User: The target is a YqcC-like domain-containing protein from Pseudomonadota.

Target sequence: MSSSQNVRLLLQQLQQELQAKNMWSALPPDDEAMNSTAPFCCDLMAFESWLQWLFIPRMQAIIDARATLPNSCAIQPMAEMAFREYSINTDSLVTLLGKLDNAINALDYDV

Starting minibinder: MSAEEIRRRLEERLRVLAAFLKFMSDLMQEPGLSDEEFEELIDKVADFAVRNGLTEREAQRRFVREFRERARRQ

Modelled complex:
Amino acid sequence: MSSSQNVRLLLQQLQQELQAKNMWSALPPDDEAMNSTAPFCCDLMAFESWLQWLFIPRMQAIIDARATLPNSCAIQPMAEMAFREYSINTDSLVTLLGKLDNAINALDYDV
Amino acid sequence: MSAEEIRRRLEERLRVLAAFLKFMSDLMQEPGLSDEEFEELIDKVADFAVRNGLTEREAQRRFVREFRERARRQ
């Protein structure tokens, strides 16, 4: 399995996990939040909304275009910080984001 | 807990945020900061936050604002 196909599979699993935890929404963030660089840090968007509406679609578009993915992914520590106060168990999400970090960062070594 | 330890913990939190912002800049193909510039900003914001008793969230919010200003000037 190519490294980009592994990333694609992990993104699908991320969507499935967010849906299973009721963290997937049909209602998108507003334009101010969508145009922000770090919207969840400024209370514009929840971290899971950033995953759903910005991260997943942007990563899928890059993979579909066969463009180069960023090689400095460090989303797992941010997820740990963002989910700290959540009442639901997010351990599986944090673990999955760690797998994504590893898979994305490994792409440079496969070239 | 000493002020030095409070500052060290805050710097670690700001490094996590800096790594995320670096990734975001690359992902969105937008201006960002170098590693050296991020370390300078972490030091500045951590110092300000300890001196002024900012919460972690207030420090993070200030860090993002300063990041945007510095990145825009490039």

Advisor: All structures here, and all gains or losses in binding, are computed rather than measured.

User: What's the verdict on L27D+Q29N+R57Y+R61D in the binder?

Advisor: Very unfavourable, with far weaker predicted binding. In the starting design, L27 in helix 1 rests against target R58 and P70, while R57 and R61 in helix 3 form salt bridges with target D43. The variant has no reliable pose, plausibly because it removes both bridges and puts a charge where leucine packed.

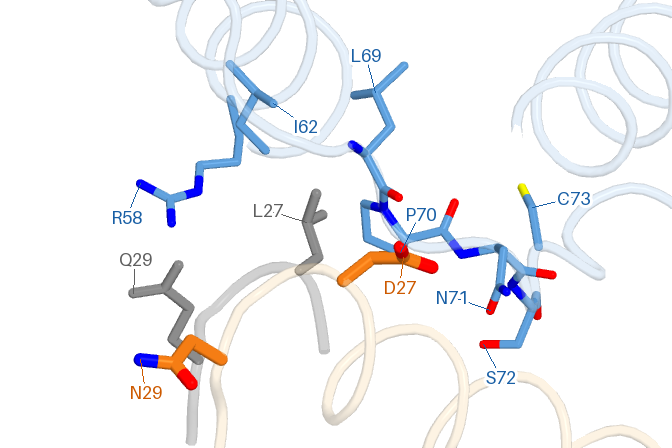
L27D+Q29N overlaid on the starting pose near target R58 and P70, with old side chains gray, new ones orange and target residues blue. These views use one predicted model apiece and draw its polar contacts as dashes; the description keeps to bonds found in a majority of the models.

User: Tell me if R13N+L17R+F23T+L27F compromises binding.

Advisor: Yes, predicted binding is compromised. In helix 1, R17 and F27 gain contacts, but N13 only grazes target M81, and T23 loses the hold F23 had on target F55, P70 and S72. The binder's R57 also loses its salt bridge. The start remains the parent, the best design so far.

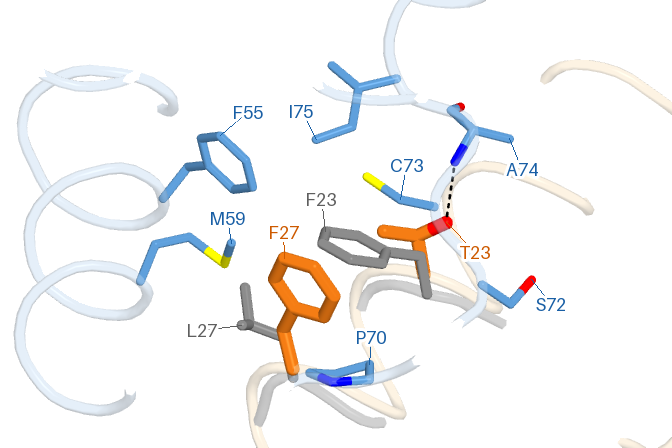
L27F+F23T beside target F55, M59, P70 and C73.

User: Does R61Y bind less or more avidly than the parent?

Advisor: About equally avidly, by prediction. Both salt bridges to target D43 disappear, while binder V64 gains contact with target C41. The bridges seem dispensable here, but the change isn't kept.

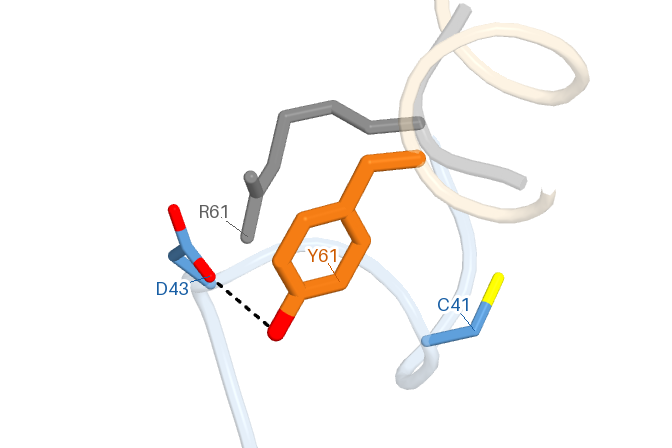
R61Y beside target C41 and D43.

User: Is L17N+A19V+K22A+R61W a help, a hindrance, or neither?

Advisor: A major predicted hindrance, leaving no dependable pose. The three helix 1 positions had little or no target contact, and R61's bridge has just proved expendable, so the old contacts don't explain it.

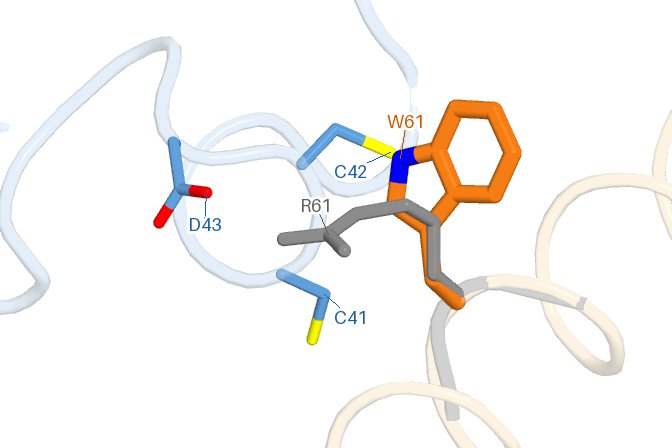
R61W overlaid on the parent's pose near target C41, C42 and D43.

User: Should V16L+F20Y+F23T be considered a downgrade?

Advisor: Yes, a steep predicted downgrade, with no trustworthy pose. In the parent, V16 meets target P77, M78 and M81, F20 meets target F40, W50 and M78, and F23 lies against target F55 and I75. These largely nonpolar surfaces probably suit the original side chains better than hydroxyl-bearing ones.

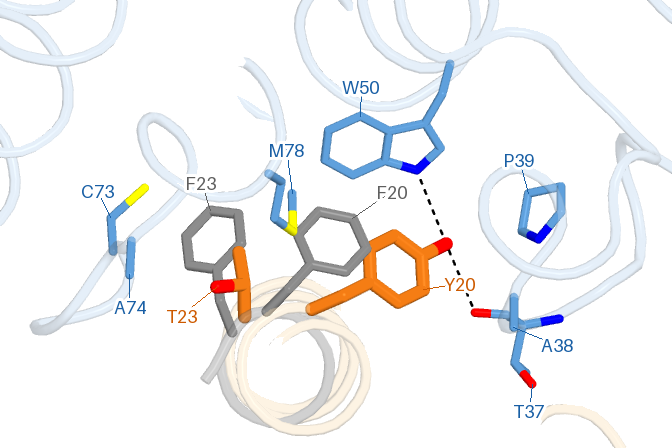
F20Y+F23T near target W50, C73 and M78.

User: Up, down, or flat: binding after D26E?

Advisor: Up, as modelled, making this the new parent. Like aspartate, this helix 1 glutamate touches target P70 and hydrogen-bonds to target S72. The gains come in helix 3, where R57, Q60 and R68 reach target F40, C41 and T37, respectively. Perhaps the longer side chain lets the binder settle differently.

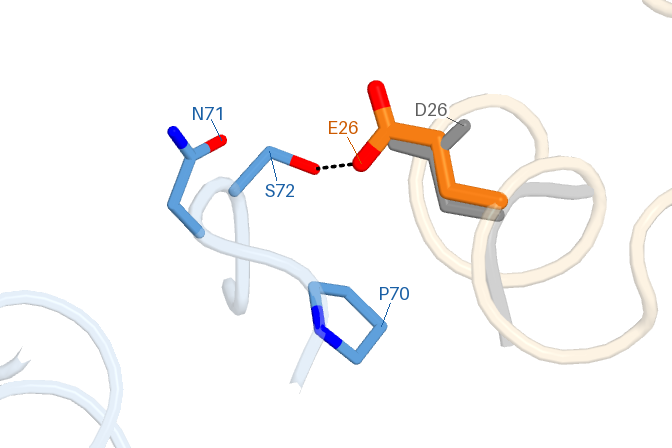
D26E beside target P70, N71 and S72.

User: What's the verdict on F67K?

Advisor: Neutral. Predicted binding is essentially unchanged, and the parent stays. F67 in helix 3 leans on target T37, which lysine only brushes, so that contact seems to matter little.

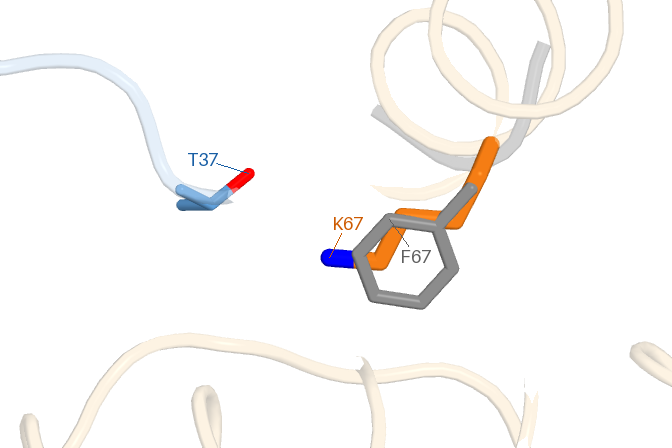
F67K beside target T37.

User: Tell me if R13Q+M24A+Q29G compromises binding.

Advisor: It doesn't; it strengthens predicted binding, and all three carry forward. Q13 keeps contact with target M81 without placing a positive charge near target R84, which may relieve repulsion. A24 largely withdraws from target W50, G29 in the loop grazes target R58, and binder L27 gains target F55 and M59. No single change can be credited.

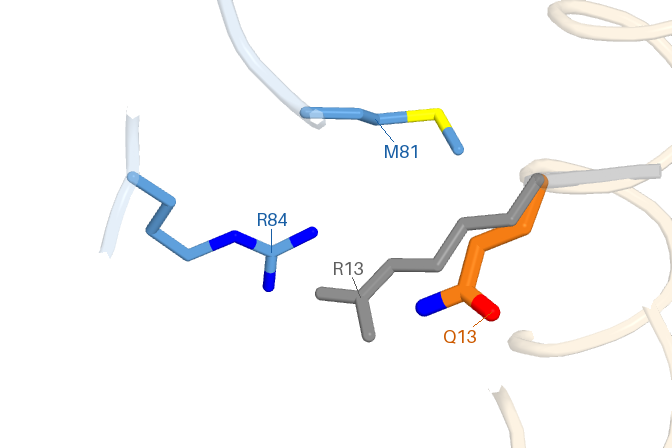
R13Q beside target M81 and R84.

User: Does F23Y+L27W+F67L bind less or more avidly than the parent?

Advisor: Far less avidly, by prediction. W27 reaches more target residues and L67 finds target F40, but Y23 gives up target F55 and I75, and binder E26 loses its hydrogen bond to target S72. The bulkier pair in helix 1 may displace a better fit.

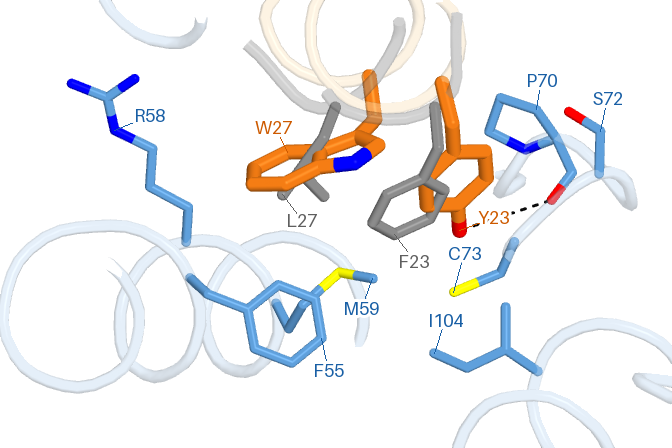
L27W+F23Y near target F55, R58, M59 and P70.

User: Is F38L a help, a hindrance, or neither?

Advisor: Neither, really, in the prediction. Neither side chain at this helix 2 position makes lasting contact with the target, and the parent stays.

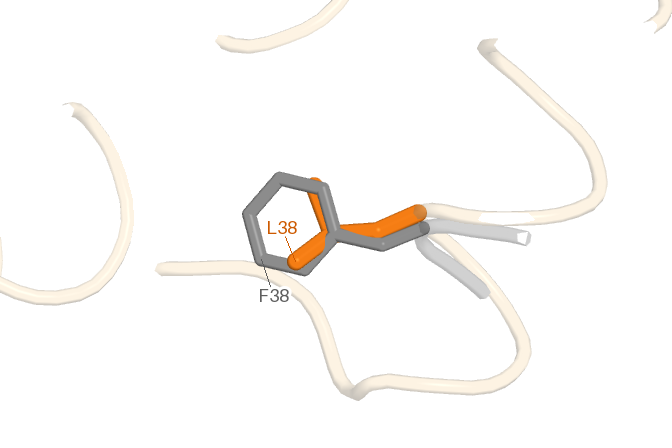
F38L, with no target residue close enough to draw.

User: Should F20W+F23I+V64Y be considered a downgrade?

Advisor: Yes, a predicted downgrade. W20 trades target F40 for A38 and P39, and Y64 in helix 3 extends its contacts. However, I23 retains only target P70 and C73, and binder E26 loses its hydrogen bond. Added bulk elsewhere apparently doesn't compensate.

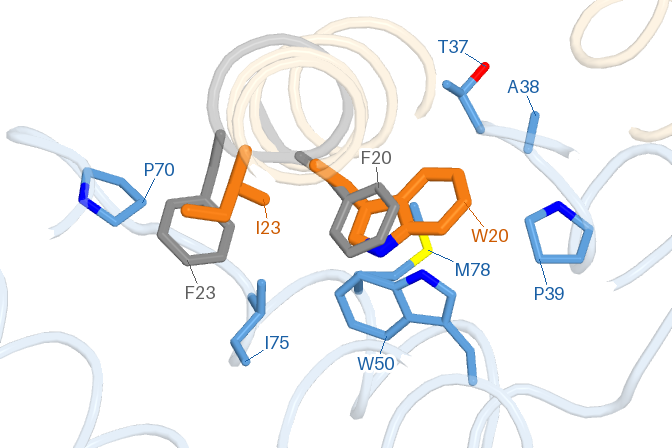
F20W+F23I near target W50, P70, I75 and M78.

User: Up, down, or flat: binding after A19M+F23L+R61L?

Advisor: Down, as modelled. M19 sits more firmly on target A74, and L61 on target C42 and D43, but L23 loses target F55, S72 and C73. Binder E26 again loses its hydrogen bond. Being hydrophobic may not suffice at position 23.

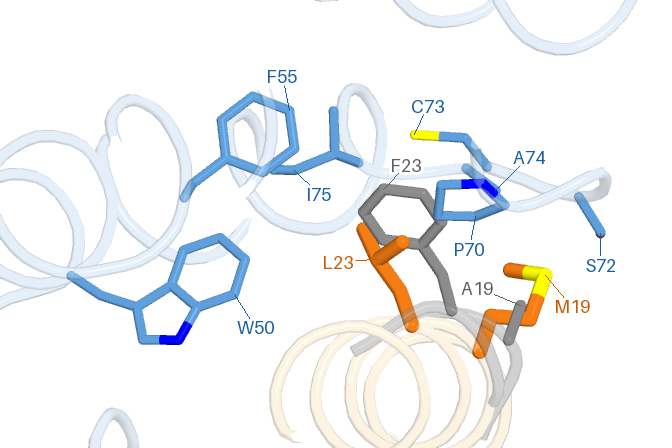
F23L+A19M near target F55, P70, A74 and I75.

User: What's the verdict on F20N+Q60I+R61N?

Advisor: Very unfavourable for predicted binding, with no credible pose. F20 was nestled among target F40, F47, W50 and M78, where a small polar asparagine is probably a poor substitute. Replacing Q60, which touched target M81 from helix 3, could also contribute.

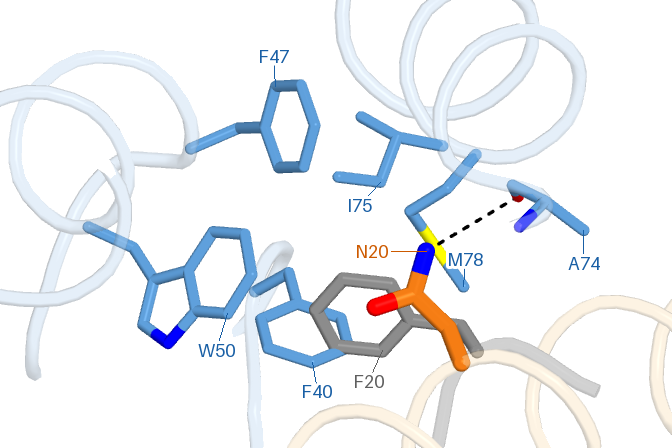
F20N near target F40, F47, W50 and M78.

User: Tell me if Q13R+M28T+R61E compromises binding.

Advisor: Yes, binding is predicted to weaken. R13 restores the positive charge near target R84, T28 loosens the contact M28 made with target R58, and E61 brings a negative charge to the region of target D43. Any of these could be responsible.

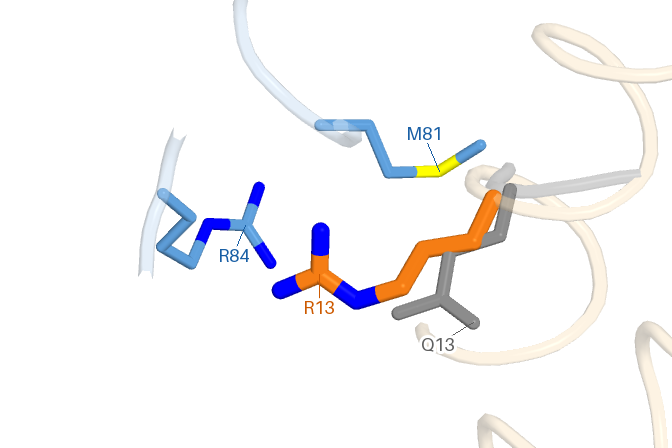
Q13R beside target M81 and R84.

User: Does L17F+F23R+R68G bind less or more avidly than the parent?

Advisor: Much less avidly, by prediction, and no reliable pose emerges. L17 lay against target M78, while R68 only brushed target S36. Putting charged arginine into F23's mostly nonpolar site is a likely cause, though glycine may also destabilize helix 3.

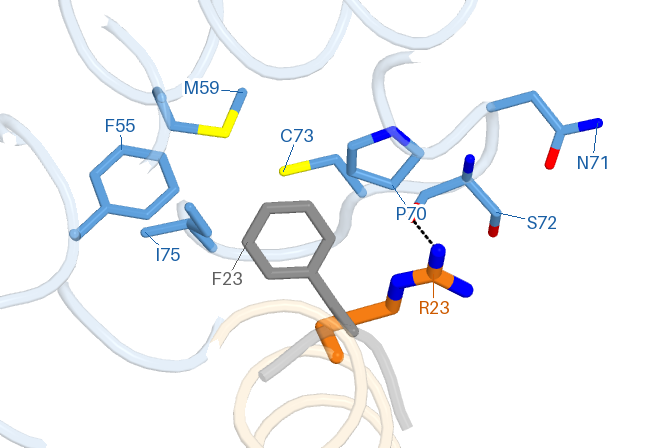
F23R near target F55, M59, P70 and I75.

User: Is L21Y+F23Q+F67Y a help, a hindrance, or neither?

Advisor: A severe predicted hindrance. Y21 in helix 1 gains packing on target A38 and F40, while Y67 makes no lasting contact. Q23 hydrogen-bonds to the backbone of target A74 but keeps only target C73 from the ring's contacts, seemingly a poor exchange. Binder E26 also loses target P70 and S72.

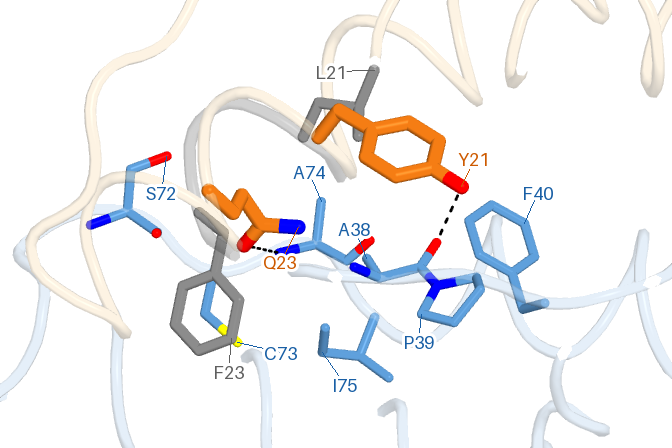
F23Q+L21Y near target A38, F40, C73 and A74.

User: Should Q13E+F20V+F23G+E26W be considered a downgrade?

Advisor: Yes, a large predicted downgrade, without a dependable pose. Both phenylalanine rings go, as does the glutamate that bonded to target S72, probably stripping helix 1 of its main anchors.

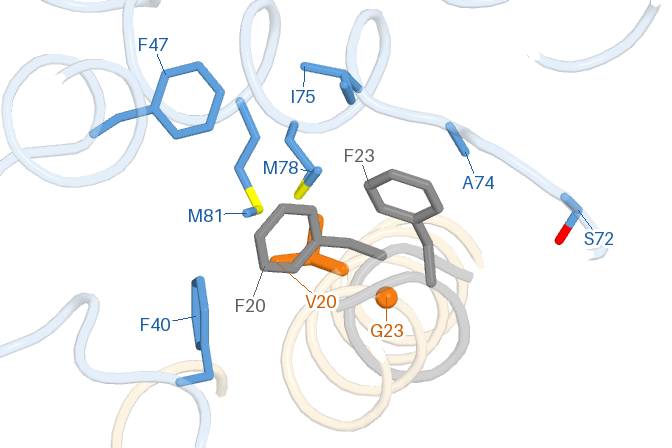
F20V+F23G near target F40, F47, I75 and M78.

User: Up, down, or flat: binding after E11K+S25A+F38L+R57K?

Advisor: Up, as modelled, and all four are kept. K57 forms a salt bridge with target D43, whereas the parent's R57 had no stable contact. Binder L21 and R68 gain target T37, and R68 hydrogen-bonds to the backbone of target N35. The other changed positions stay off the interface, and F38L alone was neutral, but K57's share isn't isolated.

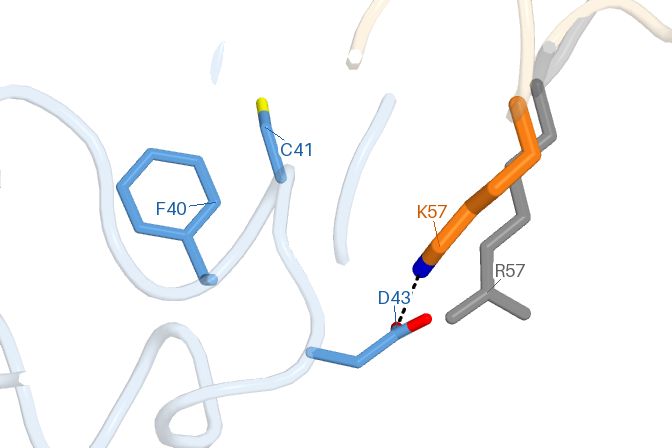
R57K beside target F40, C41 and D43.

User: Which design is best overall, and what does this target want?

Advisor: The best combines D26E, R13Q+M24A+Q29G and E11K+S25A+F38L+R57K. It is predicted to bind far better than the start, with a confidently modelled interface.

Final sequence: MSAEEIRRRLKEQLRVLAAFLKFAAELMGEPGLSDEELEELIDKVADFAVRNGLTEKEAQRRFVREFRERARRQ

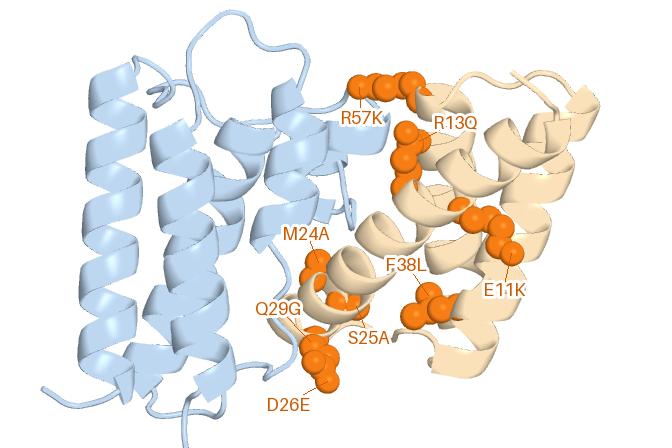
The final complex, with the target pale blue, the binder pale orange and side chains that differ from the start as orange spheres.

The predictions favor a hydrophobic face on binder helix 1: V16 against target P77, M78 and M81; F20 against target F40, W50 and M78; F23 against target F55 and the stretch from P70 to I75; and L27 against target F55, R58, M59 and P70. Every variant replacing either phenylalanine fares worse, although each carries other changes too.

Around that core, they favor glutamate over aspartate at binder position 26, beside target P70, the only improvement traced to a single change. More tentatively, they favor uncharged glutamine at 13, near target R84, and lysine at 57, facing target D43. Binder positions 38, 61 and 67 each tolerate a lone substitution.

They argue against polar or smaller residues at binder positions 20 and 23, extra bulk in that core, and like charges facing target R84 or D43. New contacts elsewhere never make up for losing either phenylalanine in these predictions.